# Nanobody substitutions against maleate isomerase

Target, maleate isomerase: MNRGRVGVIVAPPNPSAEPELTRLLGSRADMHVARFPVRPGLSHADRLEGYNAALYAMTDAFGGLRLNAMVMACSEPRYLLGPDEDREQCADLSEATGVPFASSTLATREALDHARVSDIVLVSPYQPWVTELAERFWKSAGINVTQVVQVRAEHGYSSYAVTPAELISQVELAEPPGDAVLLFTGTGMATLPVLARLTRGNDRTLLTSNLCTAWWALSRATGGHVTLSRVPHRRHTQEQEPRRHTA

Starting nanobody, numbered sequentially along the chain: QVQLVETGGGLVQAGGSLRLSCVASGGTFRIYNVGWFRQAPGKERDFVAGILMGDGFGYYQDSVKGRFTISRDNAKNTVYLQMNSLKPEDTAVYYCKAGPSSLLRRRRFDEVWGRGTLVTVSS

Computed backbone of the complex, before any changes:
Amino acid sequence: MNRGRVGVIVAPPNPSAEPELTRLLGSRADMHVARFPVRPGLSHADRLEGYNAALYAMTDAFGGLRLNAMVMACSEPRYLLGPDEDREQCADLSEATGVPFASSTLATREALDHARVSDIVLVSPYQPWVTELAERFWKSAGINVTQVVQVRAEHGYSSYAVTPAELISQVELAEPPGDAVLLFTGTGMATLPVLARLTRGNDRTLLTSNLCTAWWALSRATGGHVTLSRVPHRRHTQEQEPRRHTA
Amino acid sequence: QVQLVETGGGLVQAGGSLRLSCVASGGTFRIYNVGWFRQAPGKERDFVAGILMGDGFGYYQDSVKGRFTISRDNAKNTVYLQMNSLKPEDTAVYYCKAGPSSLLRRRRFDEVWGRGTLVTVSS
Repeated sequence: MNRGRVGVIVAPPNPSAEPELTRLLGSRADMHVARFPVRPGLSHADRLEGYNAALYAMTDAFGGLRLNAMVMACSEPRYLLGPDEDREQCADLSEATGVPFASSTLATREALDHARVSDIVLVSPYQPWVTELAERFWKSAGINVTQVVQVRAEHGYSSYAVTPAELISQVELAEPPGDAVLLFTGTGMATLPVLARLTRGNDRTLLTSNLCTAWWALSRATGGHVTLSRVPHRRHTQEQEPRRHTA
Repeated sequence: QVQLVETGGGLVQAGGSLRLSCVASGGTFRIYNVGWFRQAPGKERDFVAGILMGDGFGYYQDSVKGRFTISRDNAKNTVYLQMNSLKPEDTAVYYCKAGPSSLLRRRRFDEVWGRGTLVTVSS
């Protein structure tokens, strides 16, 4: 009964994917991390394209380590590809490595399908042009984006710098519907701290790139059915059922 | 091998317009996106605009949105950047770039860049 192993490929400056995935995987799987190389002097768009171009080589970074699943814990680069190419590259990588492979965007799409979610409020920390790509990506994947909430850190758009308090305040100010499914896009935000607060007193569901990525990876690493973790929210009627509140 | 050639640069007065062209030739791989970048003297290369080649969706850096329009002609393997209401701060060498193919396991994983075309906006 060895714990499954998950290979995680992250962007060098990402401060949140490793801590959040470590917590979400918990004792159910071991995480092994490779970081994309730092390439100085690149523009933001150049860097995103560079991550996509380097991805095959990064899967070699795990060497002879036997993995049950491998993930690219990045969303932004995949928005440049679109959902069909994202899926095709993940399928090609799975075949080439013999290990199930997904990007965070593919993992999120599969989580939405599993949960039968077709409508989302998209919460984006990115610059406007990246946010437009993200919105188009989800629409092209057959997901209705009913509202876009752009969130900012103190000094501009930065998924890495936006705080839980800033997320809470800006999402609340946007007044998403009380039964909305909110998708926090991007693995770079610290989103686990805000999940309970934004679902209190309403029927919202919060999904994050890190939550969906962990769900996808655990489904492959444990060989069993993994329930997508949900933030507790108000129930309309209490049908008797075992508690399933896990994070 | 894919090659990219930019044309259309030149000298223009502030408020004027230019249209840049990026012609792709050679190679048989699919190009998923094409971007325009610029580099002013002493600065890092900055993103300007990009286009998804499949459906023609254009996306723009905030500083050029509303003034610049990116478009494509797939039959000619050409991407255009229409630059209107030009400002002196738009002065730079402009480069086009083709993103990697959908099958990134090929030995040639690097982006393809053009050689650049100079745009000078005088006040």

All structures and binding effects here were computed, and would need experiments to confirm them.

## F57L, L104M and R105M

Together, F57L, L104M and R105M were predicted to be strongly deleterious. In the starting nanobody, Phe57 in CDR2 lay against target Leu133 and Arg136. In CDR3, Leu104 touched target Asn52, Tyr56 and Gln89, and Arg105 shared that tyrosine. The mutant could not be placed reliably on the target. Losing an aromatic face, a branched side chain or a charge could each have mattered. The starting design remained the template.

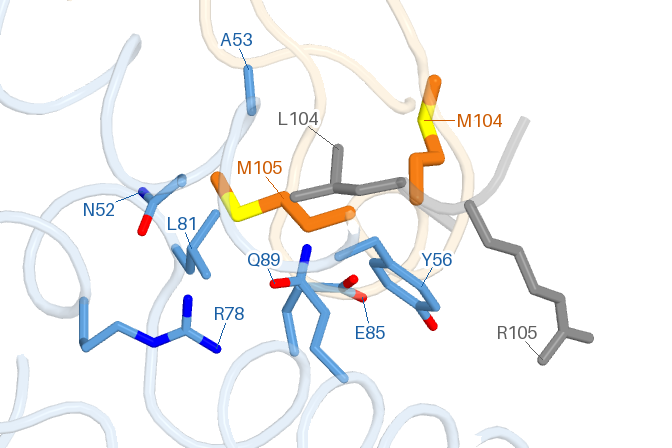
L104M and R105M overlaid on the earlier pose near target Asn52, Tyr56 and Gln89, with old side chains gray, new ones orange and target residues blue. The close-ups each come from a single predicted structure, whose polar contacts are dashed; only those that persist from model to model count as bonds in the text.

## Y32N

The CDR1 substitution Y32N was predicted to improve binding. The tyrosine had rested on target Glu85, whereas the asparagine touched both Glu85 and Leu81. A smaller side chain probably settled more easily against this helical surface. The mutant became the template.

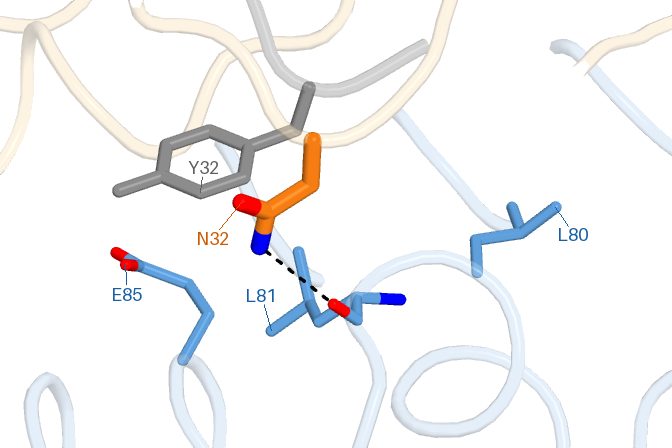
Y32N beside target Leu80, Leu81 and Glu85.

## F109Y

F109Y, in CDR3, was predicted to be roughly neutral. The phenylalanine had no stable target contact, while the tyrosine reached target Arg39, Gly50 and Ala53. Binder Leu52, Pro100 and Arg107 also gained packing, on target Leu80, Ala53 and Ala57 respectively. These extra contacts brought no clear advantage, and the template was unchanged.

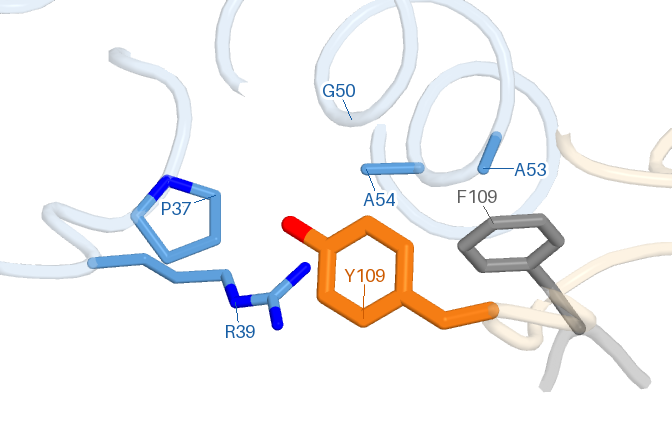
F109Y near target Arg39, Gly50 and Ala53, with the old binder overlaid on the new pose.

## Y59N and G99E

Pairing Y59N with G99E was predicted to impair binding severely. Tyr59 in CDR2 had covered a hydrophobic patch formed by target Leu80, Trp129 and Leu133, and Gly99 in CDR3 had grazed target Glu49. No dependable binding arrangement emerged for the mutant. Asparagine would cover the patch poorly, and the new glutamate might repel Glu49, but the pair did not separate these effects. Neither was kept.

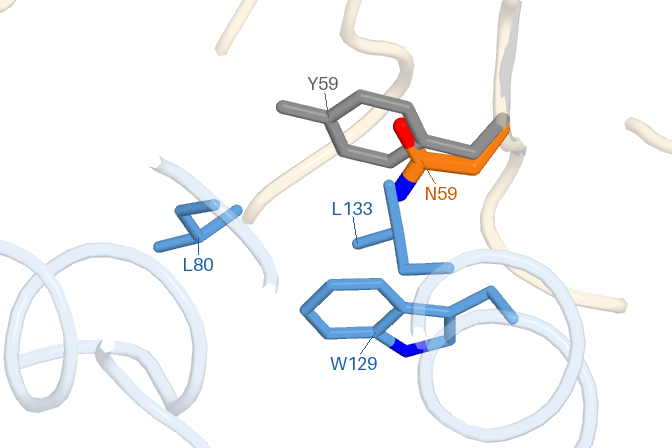
Y59N overlaid on the earlier pose against target Leu80, Trp129 and Leu133.

## A98V and L103P

The CDR3 substitutions A98V and L103P were predicted to be beneficial. Position 98 made no lasting target contact before or after, but Pro103 met target Tyr56, which the leucine had not held. Binder Leu52 and Pro100 gained packing on target Leu80 and Ala53, and binder Asn33 moved its hydrogen bond from target Glu49 to the Leu80 backbone. Binder Lys97 and Trp113 lost packing on target Glu49 and Asp46 respectively.

Proline and valine both restrict backbone motion, so either may have helped shape the loop. Both entered the template.

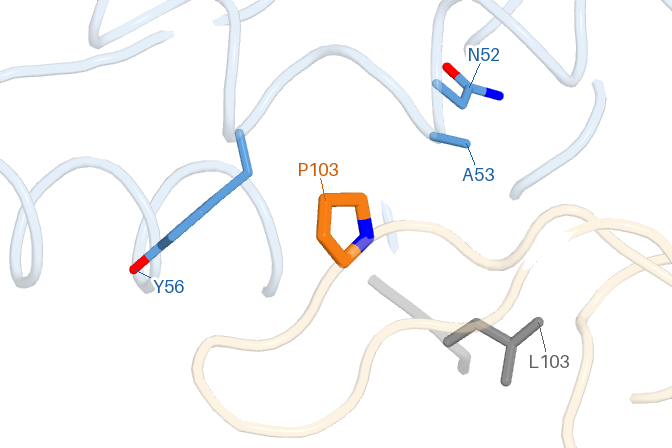
L103P near target Asn52, Ala53 and Tyr56, with the old binder overlaid on the new pose.

## N33A, S101Y and R105D

The mutant carrying N33A, S101Y and R105D was predicted to be very harmful to binding. Asn33 in CDR1 had bonded to the backbone of target Leu80. In CDR3, Ser101 had only brushed target Ala53, as had Arg105 with target Tyr56, Asp92 and Ala96. The mutant's placement was too uncertain to read contacts from. Plausible causes included the lost amide, added bulk at position 101 and an acid near target Asp92. All three were discarded.

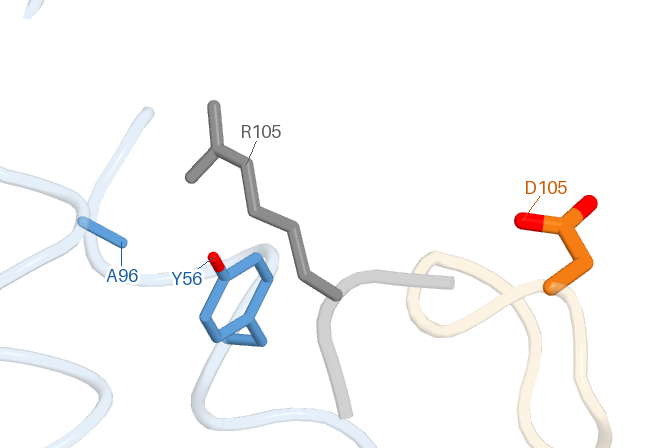
R105D overlaid on the earlier pose near target Tyr56 and Ala96.

## G54K, P100V and S101T

Combining G54K in CDR2 with P100V and S101T in CDR3 was predicted to be helpful. Lys54 formed a salt bridge with target Asp84, where glycine had no regular partner. Val100 gave up the proline's packing on target Glu49 and Ala53, and the light contact at position 101 shifted from target Ala53 to Glu85 and Gln89. Binder Arg30 gained salt bridges to target Glu85 and Glu88, and binder Asn32 replaced Asn33 in bonding to the target Leu80 backbone.

Better charge pairing with this acidic stretch was a likely explanation, although no substitution was tested alone. All three were carried forward.

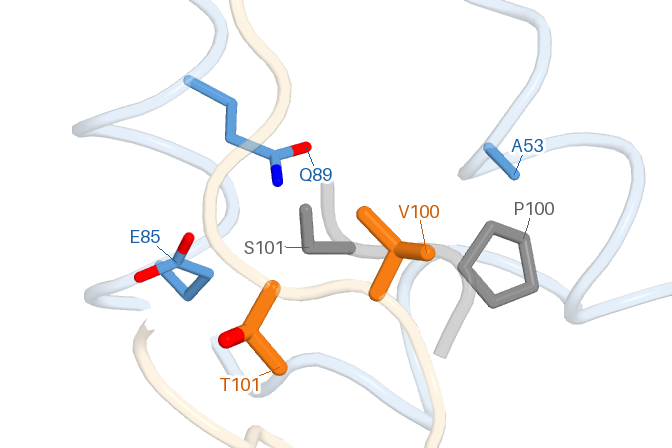
P100V and S101T near target Ala53, Glu85 and Gln89, with the old binder overlaid on the new pose.

## Y59N

On its own, Y59N was predicted to be strongly deleterious. The tyrosine had lain across target Leu80, Trp129 and Leu133, and without it the binder had no reliable position. This substitution was therefore enough for a large predicted loss, presumably because a short polar amide could not replace a ring on a hydrophobic surface. The template retained Tyr59.

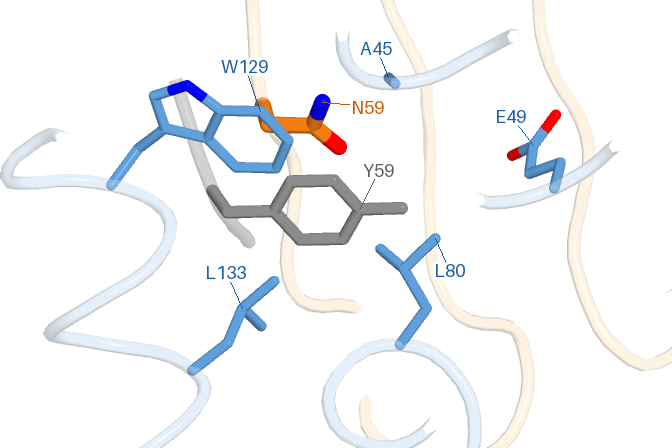
Y59N among target Leu80, Trp129 and Leu133.

## Y59F and K97R

Y59F with K97R was predicted to impair binding. Phe59 kept the tyrosine's packing on target Leu80, Trp129 and Leu133. In CDR3, Lys97 had formed salt bridges with target Asp46 and Glu49, whereas arginine bridged only to Asp46 while still touching Glu49. Binder Asn32 also lost its bond to the target Leu80 backbone. Either the missing hydroxyl or the bulkier cation could have been responsible, and the pair was dropped.

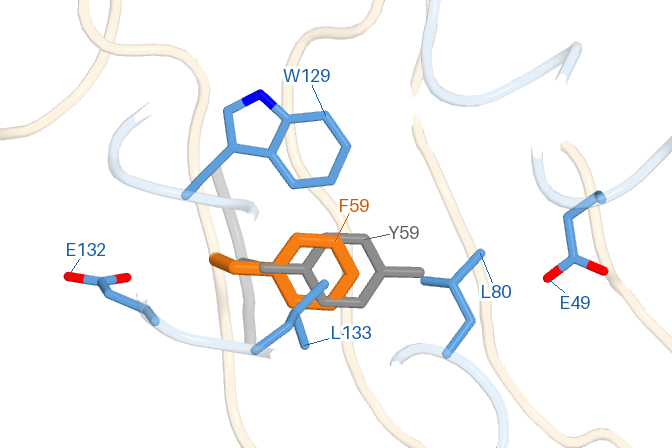
Y59F beside target Leu80, Trp129 and Leu133.

## N33H and F57R

A harmful effect was predicted for N33H with F57R. His33 preserved the hydrogen bond that Asn33 made to target Glu49 in this template and added packing on target Leu80. Phe57 had touched target Leu133 and Arg136. Arg57 left Leu133 and, despite a backbone hydrogen bond to Arg136, put two positive charges close together.

Binder Arg45 gained polar contacts with target Ser43 and Asp46, as did binder Gly58 with target Arg136. However, binder Asn32, Phe47 and Lys97 lost their respective links to target Leu80, Ala45 and Asp46. Repulsion and reduced hydrophobic cover may have outweighed the gains. The template stayed as it was.

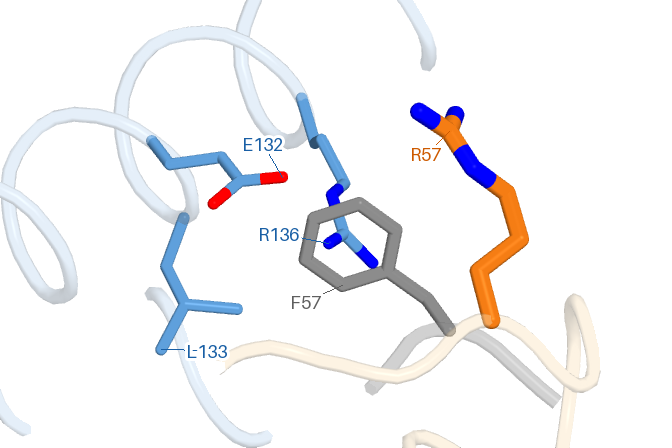
F57R beside target Glu132, Leu133 and Arg136.

## N32I and F109Y

N32I together with F109Y was predicted to improve binding. Ile32 packed against target Leu81 and Glu85, and the asparagine's bond to the target Leu80 backbone passed back to binder Asn33, which released target Glu49. Tyr109, replacing an unengaged phenylalanine, hydrogen-bonded to Glu49 and lay against it and target Asn52, Ala53 and Leu81. Binder Arg45 took over the salt bridge to target Asp46 from binder Lys97, and binder Arg106 gained packing on target Asp92.

F109Y had earlier been about neutral, with mostly different contacts. Its value may have depended on the surrounding loops, or the gain may have come from isoleucine's nonpolar surface. Both joined the template.

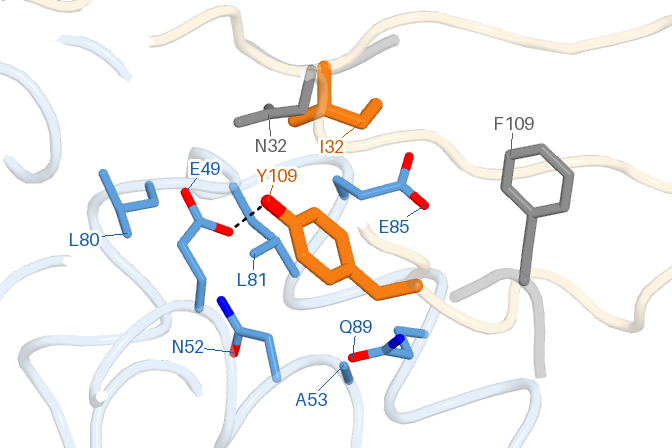
N32I and F109Y near target Glu49, Ala53, Leu81 and Glu85, with the old binder overlaid on the new pose.

## L52I, K97R and R108W

As a set, L52I, K97R and R108W were predicted to be essentially harmless, with no clear benefit. Ile52 in CDR2 kept the leucine's contacts with target Leu80 and Leu133 and added Arg136. Arg97 touched target Glu49 without the lysine's salt bridge, and Trp108 in CDR3 only skimmed target Tyr56, on which the arginine had rested. Elsewhere, new polar contacts, including a salt bridge from binder Arg107 to target Asp60, may have offset packing lost by binder Phe47 and Arg106. The set was not adopted.

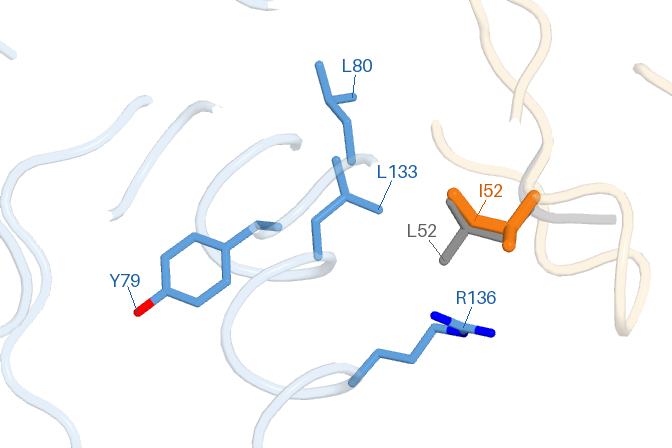
L52I among target Tyr79, Leu80, Leu133 and Arg136.

## D55W, Y59G and E111K

D55W, Y59G and E111K were predicted to be highly deleterious in combination. Asp55 in CDR2 had formed a salt bridge with target Arg136, Tyr59 had covered the target's hydrophobic patch, and Glu111 in CDR3 had sat near target Asp46 and Glu49. Lysine might have suited those acids, but no trustworthy complex was obtained. Given the Y59N result, removing the ring was a likely contributor. The template was retained.

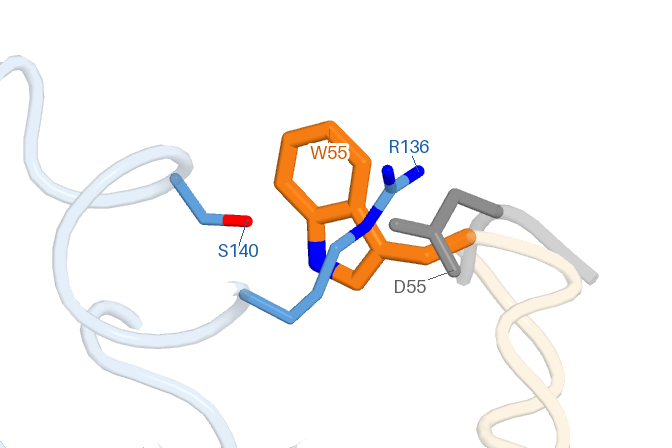
D55W overlaid on the earlier pose near target Arg136 and Ser140.

## N33Y, D55W and R107Q

The combination of N33Y, D55W and R107Q was predicted to impair binding greatly. Tyr33 touched target Glu49 instead of bonding to the Leu80 backbone. Trp55 traded the salt bridge to target Arg136 for broad packing, including on target Pro83, Leu133 and Phe137, and a hydrogen bond to the Tyr79 backbone. In CDR3, Arg107 had bridged to target Glu88 and contacted Gln89 and Asp92, whereas glutamine made a backbone hydrogen bond to target Tyr56.

Among other shifts, binder Phe47 left target Trp129 and binder Tyr59 left target Leu80. The larger rings may have displaced the binder from its hydrophobic footing. None was kept.

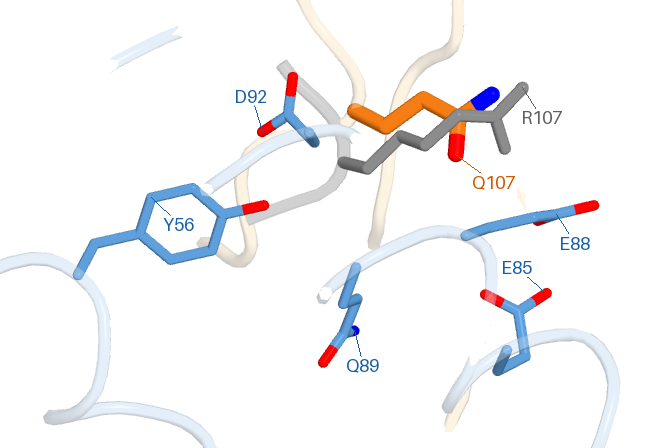
R107Q with target Tyr56, Glu88, Gln89 and Asp92.

## I32A, N33F and R107N

A strongly harmful effect was predicted for I32A, N33F and R107N. Ala32 lost the isoleucine's hold on target Leu81 and Glu85. Phe33 lay on target Glu49 without the bond to the Leu80 backbone, and Asn107 kept none of the arginine's contacts. Binder Arg106 also lost packing on target Asp92 and its salt bridge to Glu95. CDR1 and CDR3 both appeared to have loosened, and the mutant was set aside.

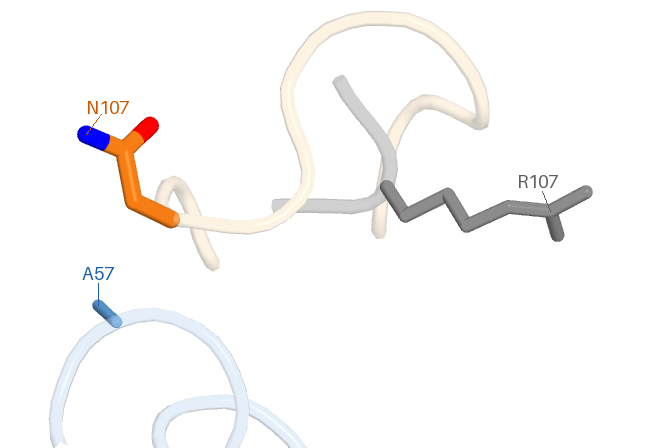
R107N near target Ala57, with the old binder overlaid on the new pose.

## N33R

N33R alone was predicted to be deleterious. Arginine replaced the hydrogen bond to the target Leu80 backbone with packing on Leu80 and Glu49 and a salt bridge to Glu49. Binder Lys97 regained its bridge to target Asp46, and binder Glu111 reached target Ala53. The loss despite these additions suggested that a compact amide fitted here better than a long charged side chain. The template kept Asn33.

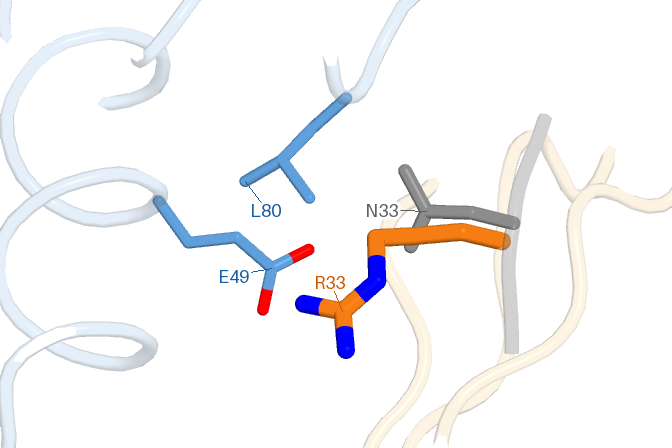
N33R beside target Glu49 and Leu80.

## The design with Y32I, G54K, A98V, P100V, S101T, L103P and F109Y

The best design overall was the template established by N32I and F109Y. It was predicted to bind far better than the starting nanobody, and its interface was modelled with confidence.

Final sequence: QVQLVETGGGLVQAGGSLRLSCVASGGTFRIINVGWFRQAPGKERDFVAGILMKDGFGYYQDSVKGRFTISRDNAKNTVYLQMNSLKPEDTAVYYCKVGVTSPLRRRRYDEVWGRGTLVTVSS

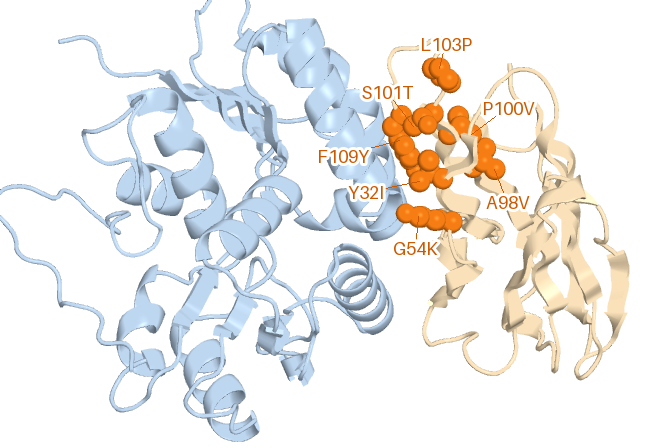
The whole final complex, with the target pale blue, the binder pale orange and side chains that differ from the start as orange spheres.

## What the predictions favored

The predictions favored hydrophobic cover for target Leu80, Trp129 and Leu133, supplied by binder Phe47, Leu52, Phe57 and Tyr59. The evidence was clearest for the ring at position 59. Nearby, they favored asparagine at binder position 33 and a medium-sized residue at 32, with isoleucine doing best when accompanied by Tyr109 bonded to target Glu49.

Around this core, the favored design matched the target's charges. Binder Arg30, Lys54, Arg106 and Arg107 faced the acids from target Asp84 to Glu95, while binder Arg45 and Lys97 met target Asp46 and Glu49. Binder Asp55 paired with target Arg136, and binder Lys65 with target Glu132. These pairs were not tested individually.

The clearest things to avoid were a small polar residue at position 59 and arginine at 33. Combined substitutions also argued against rings at 33, a positive charge beside target Arg136, and removing Asp55 or Arg107. Extra contacts alone did not reliably improve predicted binding.